# Mutating a minibinder against S-adenosylmethionine decarboxylase proenzyme

The target was a bacterial S-adenosylmethionine decarboxylase proenzyme.

Target sequence: MKKGESLGRHILVEAYDCDREALDNIRELQEAMETAAEKAGATVVESAFRKFQPHGISGVLVISESHLTIHTWPEFGYAAIDLFTCGCNADPWKAFEHLSTYLKSSRTTSIEIQRGCISPGNDGEISLDLEKEKAL

Starting minibinder: GKRRRRMAMDVTINAPTLEEGEEVLERYLPYIVKVAASGGYDVIDIRVNYTDKNGKPRVLFYEVDLEVSRNEEGRKDVDATLTALREEEAQ

Backbone model:
């Protein structure tokens, strides 16, 4: 298997049907985020968390390998999570697993993208042709 | 690739259903293609993990082949072709 060169892994997560109290408890959310970073193999450098009126939290962890962020909407049982890690020993999926457990989310979608492209690349137009091969 | 080995970017999507996973793919595909093309990648390998109606984990594989050319103004044109390859049981 051939992988392109990349400096980091970036995961964008939509977490639905979360526990609304978990989404709005700033101290427990911060602890869960810090534990998630540790489970991913990252070292937390600093953090900033802010609670909004009437509810909802935005939080950022700066880690030695990059960052992890979250924004919660308890009124919808929803959180948007941004997990970015660099380095060969970090596994952002372990962070997501811990956060999903804390949030008790029953429905999530996610996308992981490799980031840190070190090659020339500028403007371009995108032409898309969809071709689907049936697996069976 | 011309004189170089092909470089592949990996993309992983997780969703509760295939339909939701493909919606995520459609939403992000133009962005993914731009990032891959800017990074000099030749192909994007995409995995969509989902749970089927029987509660079993599944994975559907896609591949995006990138063709980069330059127009008369010297700017890159990127043509991307998405091919669905096959579905497997996930572990």
């Amino acid at each position: 298997m051939k992988k392109g060169e990349s400096l980091g892994r970036h995961i964008l997560v939509e977490a639905y049907d979360c526990d609304r109290e978990a989404l709005d408890n700033i101290r427990e959310l911060q602890e869960a985020m810090e534990t998630a970073a540790e489970k991913a193999g990252a070292t937390v450098v600093e953090s900033a968390f802010r609670k909004f009126q009437p509810h909802g939290i935005s939080g950022v962890l700066v880690i030695s390998e990059s960052h992890l962020t979250i924004h919660t909407w308890p009124e919808f049982g929803y959180a948007a999570i941004d997990l970015f890690t660099c380095g060969c020993n970090a596994d952002p999926w372990k962070a997501f697993e811990h956060l999903s457990t804390y949030l008790k989310s029953s429905r999530t979608t996610s996308i992981e993208i490799q980031r840190g492209c070190i090659s020339p690349g500028n403007d371009g137009e995108i032409s898309l042709d969809l071709e689907k091969e049936k697996a069976l | 690739g011309k004189r170089r080995r092909r470089m592949a970017m990996d993309v992983t999507i997780n969703a509760p259903t295939l339909e939701e996973g493909e919606e995520v793919l459609e939403r992000y595909l133009p962005y993914i293609v731009k990032v891959a093309a800017s990074g000099g990648y030749d192909v994007i390998d995409i995995r969509v993990n989902y749970t089927d109606k029987n509660g079993k984990p599944r994975v559907l594989f896609y591949e995006v082949d990138l063709e980069v050319s330059r127009n008369e103004e010297g700017r890159k044109d990127v043509d991307a072709t998405l091919t669905a390859l096959r579905e497997e049981e996930a572990q």

All structures and binding outcomes described here were predicted by computation, and none was measured in an assay.

## The paired strands

The first step, V78I in binder strand 4, gave a variant predicted to bind about as well as the starting design. Valine had made backbone hydrogen bonds with target E125 and S127. Isoleucine paired with target S127 and D129 and rested against I126. The shifted pairing brought no clear advantage, so the starting sequence remained the working design.

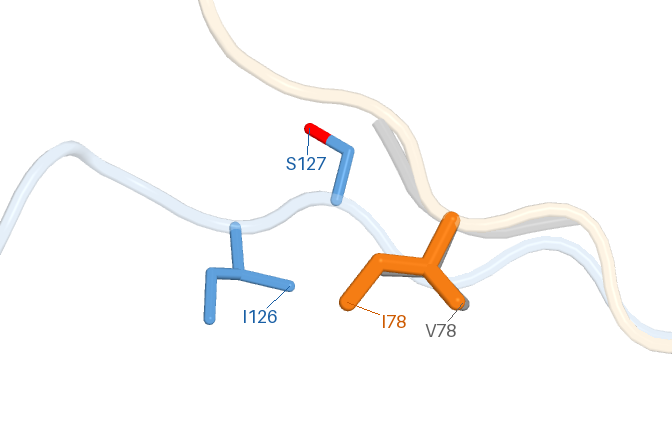
V78I near target I126 and S127, with the old binder laid onto the new pose, the old side chain gray, the new one orange and target residues blue. Throughout, dashed lines are the polar contacts of just the one model drawn; only those that persist from model to model count as bonds in the text.

Next came A15Y in strand 1, and predicted binding worsened. Alanine had sat against target T109, whereas the tyrosine variant could not be placed reliably. The ring may have been too large for a site that suited a methyl group. Alanine stayed.

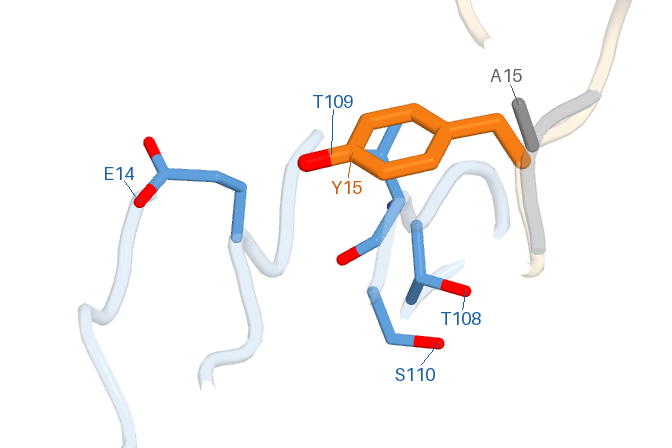
A15Y laid onto the earlier design's pose, with target E14, T108, T109 and S110.

## Helix 1

V35E was predicted to enhance affinity. Valine had packed against target C117, while glutamate only grazed target Q114 and C117, which hardly explained the gain. Elsewhere, binder M9 reached target C117, and binder K76 and V78 added backbone bonds to target S127 and D129, respectively, although binder K34 lost target I126. The benefit may therefore have been indirect. V35E entered the working design.

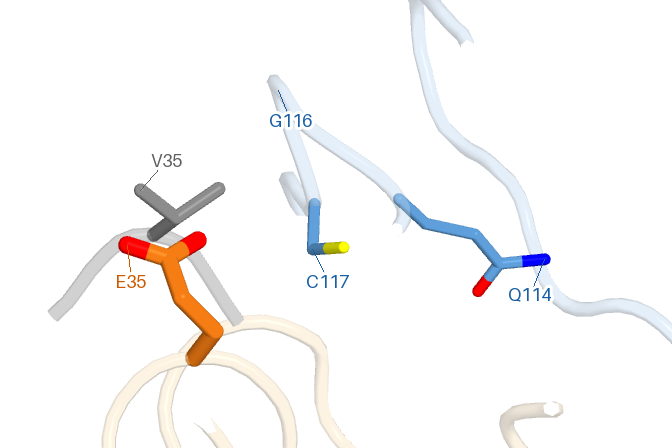
V35E beside target Q114, G116 and C117.

The computed verdict on P30E was improved binding. Proline had scarcely reached target L128, but glutamate lay against it, presumably through its methylene groups. Replacing proline also restored a backbone NH, which may have steadied the helix. Binder D10 gained a hydrogen bond to target Q114, while binder S38, Y41 and T83 lost contacts. P30E was carried forward.

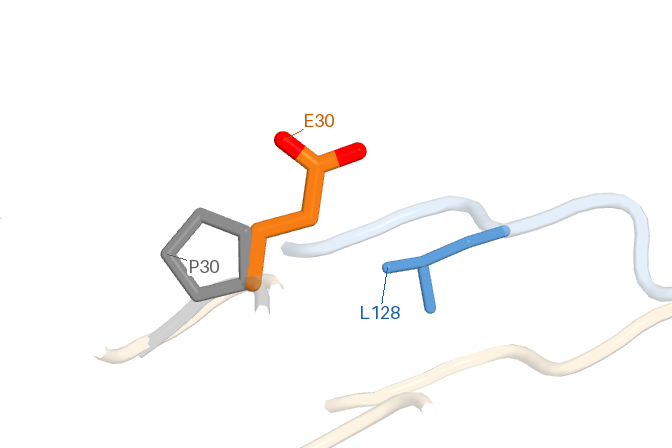
P30E with target L128.

## The start of strand 4

Assessed against the target, R75F showed no real change in predicted affinity. Arginine had formed a salt bridge with target E125, and phenylalanine instead leaned on target G124 and E125. Either the packing made up for the lost charge pair or neither mattered much. The mutation was set aside.

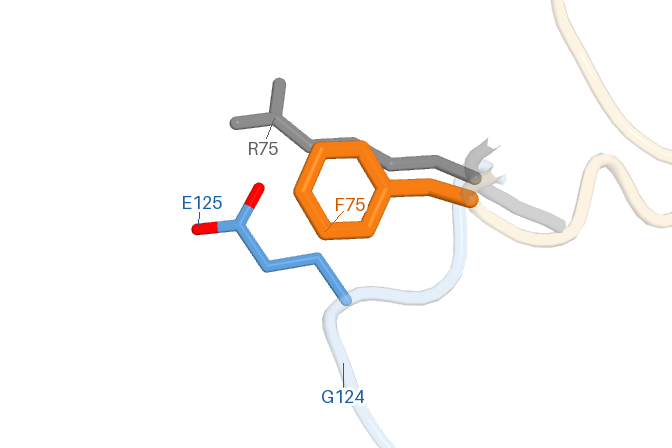
R75F next to target G124 and E125.

Versus the working design, D77T was expected to bind about equally well. Threonine settled against target S127, which aspartate had only brushed, and binder S38 gained a backbone hydrogen bond to target S119. Although threonine generally suits strands, that apparently counted for little here, and aspartate was retained.

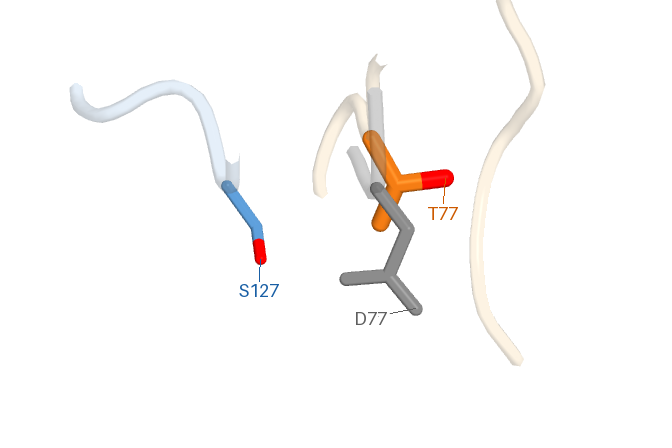
D77T with target S127.

## Around target I113 and Q114

The I32K variant, altered in helix 1, was predicted to bind far worse. Both side chains packed against target I113, and binder T12 even gained contact with target W93, so the contacts did not explain the drop. A plausible cause was the cost of moving lysine's charge out of water into a hydrophobic setting. Isoleucine stayed.

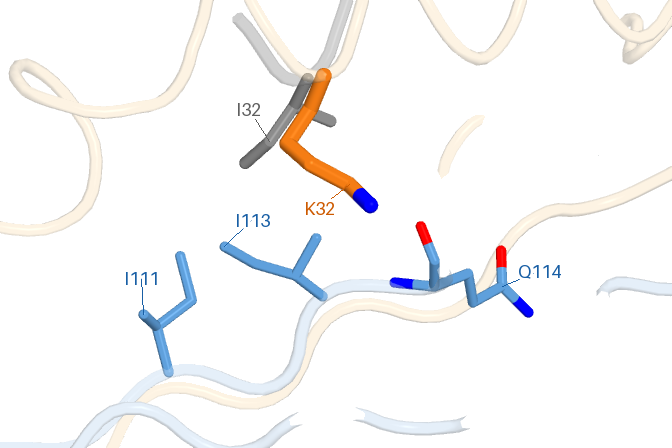
I32K among target I111, I113 and Q114.

With M9R in strand 1, modelled binding worsened. Arginine kept methionine's packing against target Q114 and added a hydrogen bond to the backbone of target G4. However, binder Y41 lost contact with target C117, and binder R75 lost its salt bridge to target E125. Accommodating the charged group may have cost more than the new bond returned, and methionine was kept.

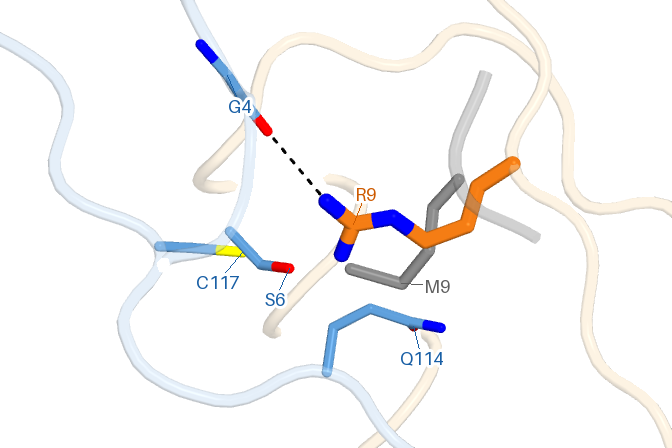
M9R with target G4, S6, Q114 and C117.

## Strands 4 and 1

R75E was computed to be affinity-neutral. Arginine's packing and salt bridge with target E125 gave way to a marginal contact. That even a charge reversal was tolerated suggested the bridge contributed little. The working design was unchanged.

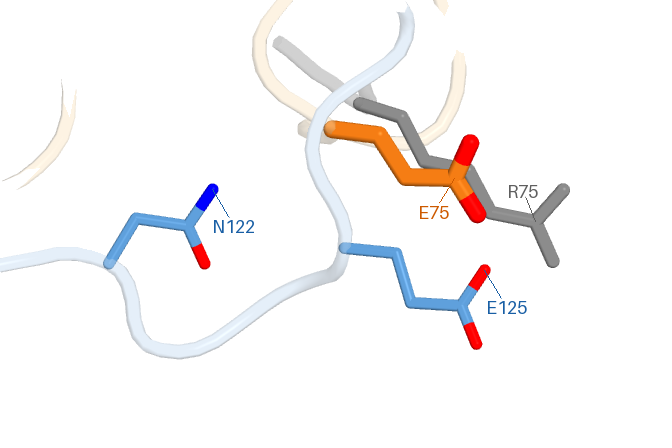
R75E near target N122 and E125.

For T12P in strand 1, the predicted verdict was better binding. Proline preserved threonine's backbone hydrogen bond with target E112, which it could accept through its carbonyl despite lacking an NH. It also packed against target W93 and E112. Binder Y28 gained target I113, binder Y41 exchanged target C117 for E5, and binder D10 lost its bond to target Q114. The compact ring may have filled the site while restraining the strand. T12P joined V35E+P30E in the working design.

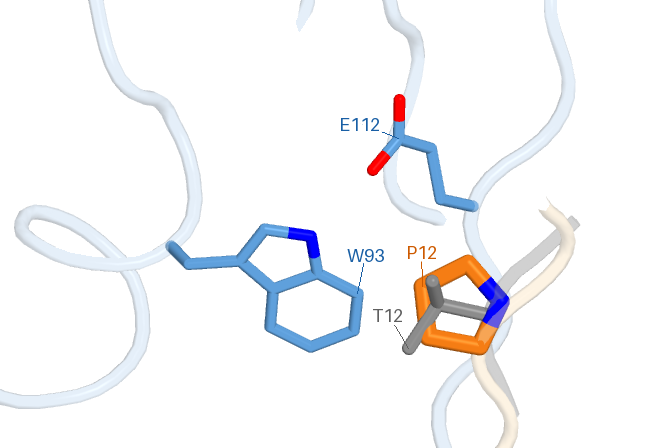
T12P beside target W93 and E112.

## The ends of helix 1

G40N, in the loop after helix 1, left computed affinity essentially unchanged. Glycine had skimmed target K3 and G4, while asparagine packed against target K3 and S119. Binder Y31 gained a hydrogen bond to target R115, but binder R4 came close to the likewise positive target K3, perhaps offsetting the additions. Glycine remained.

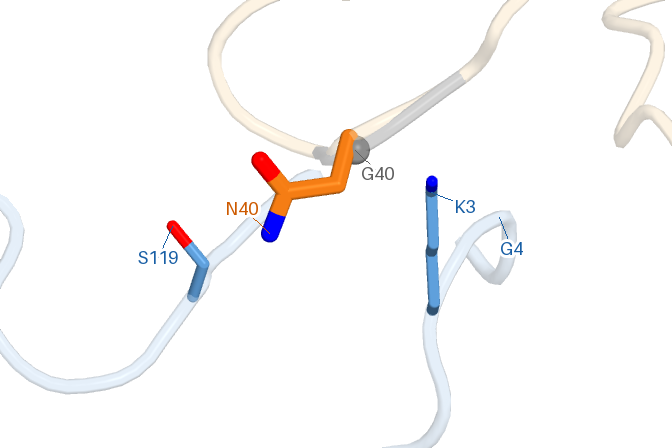
G40N with target K3, G4 and S119.

Compared with the working design, S38A was predicted to bind similarly. Serine had hydrogen-bonded to the backbone of target C117. Alanine, lacking a hydroxyl, bonded through its own backbone to target S119. The exchange appeared roughly even and was not adopted.

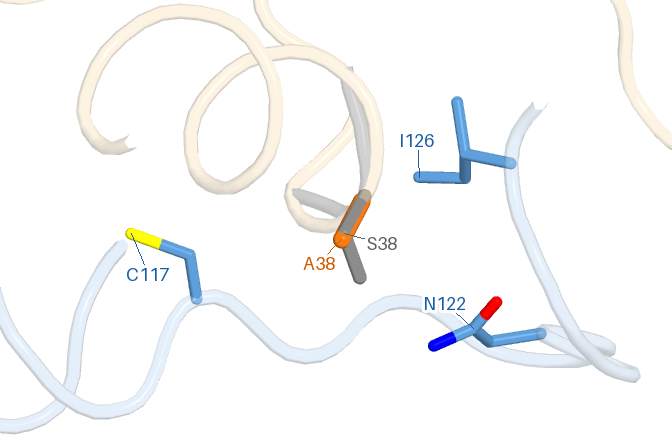
S38A with target C117, N122 and I126.

The E19R variant also bound about equally in the predictions. Neither side chain held a lasting contact with the target, which probably explained why the charge mattered so little. Binder Y62 and T83 picked up contacts with target L136 and E133, respectively, without evident benefit. Glutamate was kept.

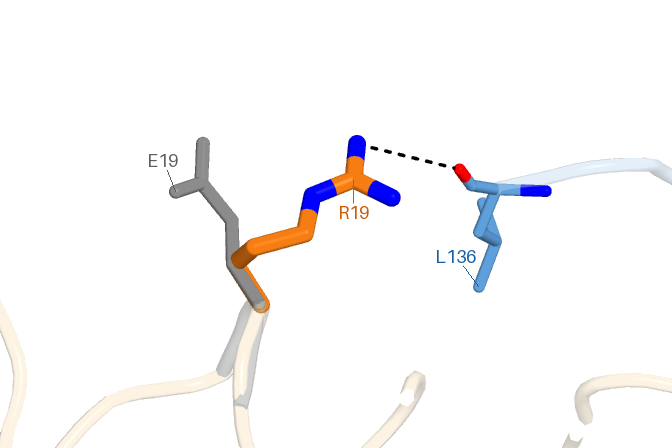
E19R shown with target L136.

## Side chains along the strand pairings

The next step was P12K, and predicted binding weakened. Lysine retained the backbone bond with target E112 and contact with target W93, but not proline's packing against E112. Binder Y28 and Y41 lost target I113 and E5, respectively, although binder D10 regained its bond to target Q114. Touching the tryptophan was apparently not enough, and proline stayed.

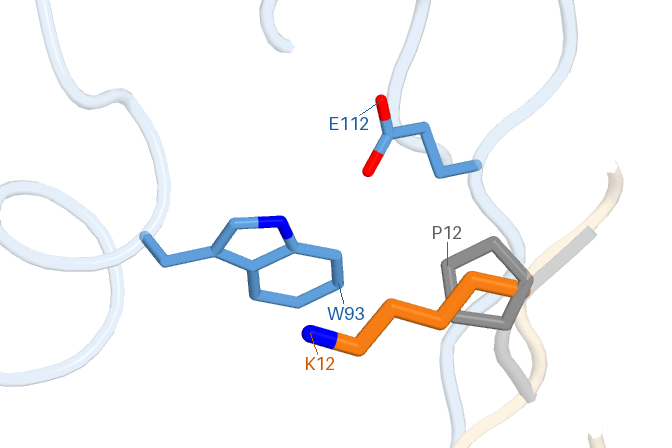
P12K beside target W93 and E112.

R75A was neutral for modelled affinity. In the working design, arginine by now only grazed target D123 and E125, and alanine remained faintly in touch with E125. As with phenylalanine and glutamate, the result suggested that this side chain was dispensable. The mutation was not carried forward.

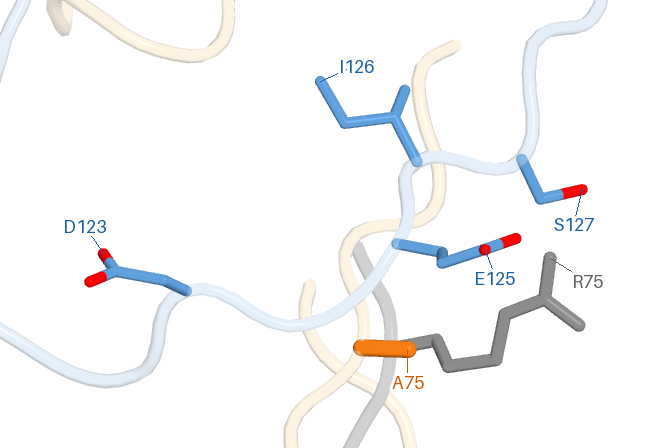
R75A near target D123, E125, I126 and S127.

The computed verdict on P12F was poorer binding. Phenylalanine kept both the backbone bond and the packing with target E112 but lost target W93. Target I113 gained contact with binder I32 and lost binder Y28. Of the residues tried at position 12, only proline packed against both target W93 and E112, so its shape or rigidity seemed more useful than bulk. Proline was retained.

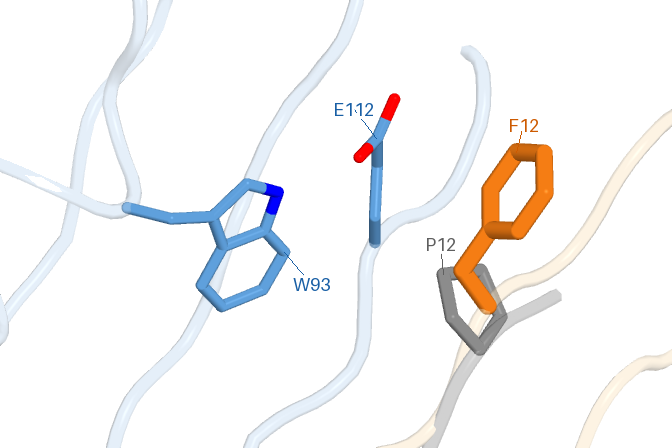
P12F beside target W93 and E112.

Assessed against the target, A84K in strand 4 produced no clear change in expected affinity. Alanine had lightly touched target E133, A135 and L136, and lysine rested on A135. Contact so near the end of the target chain may have been too mobile to help. Alanine stayed.

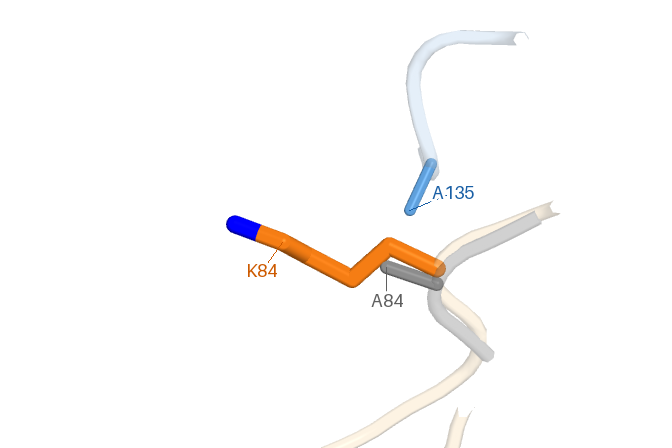
A84K with target A135.

## The whole interface

The best design was V35E+P30E+T12P. It was predicted to bind far better than the start, and its interface was modelled with confidence.

Final minibinder: GKRRRRMAMDVPINAPTLEEGEEVLERYLEYIVKEAASGGYDVIDIRVNYTDKNGKPRVLFYEVDLEVSRNEEGRKDVDATLTALREEEAQ

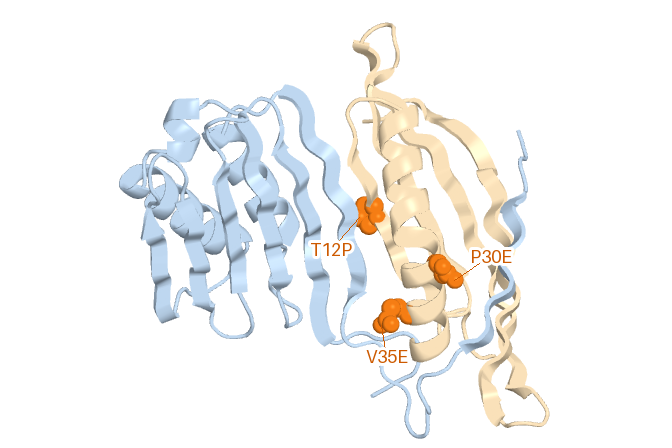
The final complex, with the target pale blue, the binder pale orange and the side chains changed by V35E+P30E+T12P as orange spheres.

The predictions favored a binder that paired backbones with two stretches of the target. Binder P12 and N14 bonded to target E112 and S110, while binder K76, V78, A80 and L82 ran along target S127 to E133. Hydrophobic side chains accompanied this pairing: binder V11, I13, V24 and Y28 covered target I111, and binder Y28 and Y31 met target I113. Binder E30, V33 and K34 gathered around target L128, and binder E20 and E26 formed salt bridges with target R107 and K132.

At the binder positions tested, the predictions preferred proline at 12 and glutamate at 30 and 35, along with a small residue at 15 and nonpolar residues at 9 and 32. They disfavored tyrosine at 15, arginine at 9, lysine or phenylalanine at 12 and, most strongly, lysine at 32. The mutations tried at 19, 38, 40, 75, 77, 78 and 84 made little predicted difference, even when they added contacts.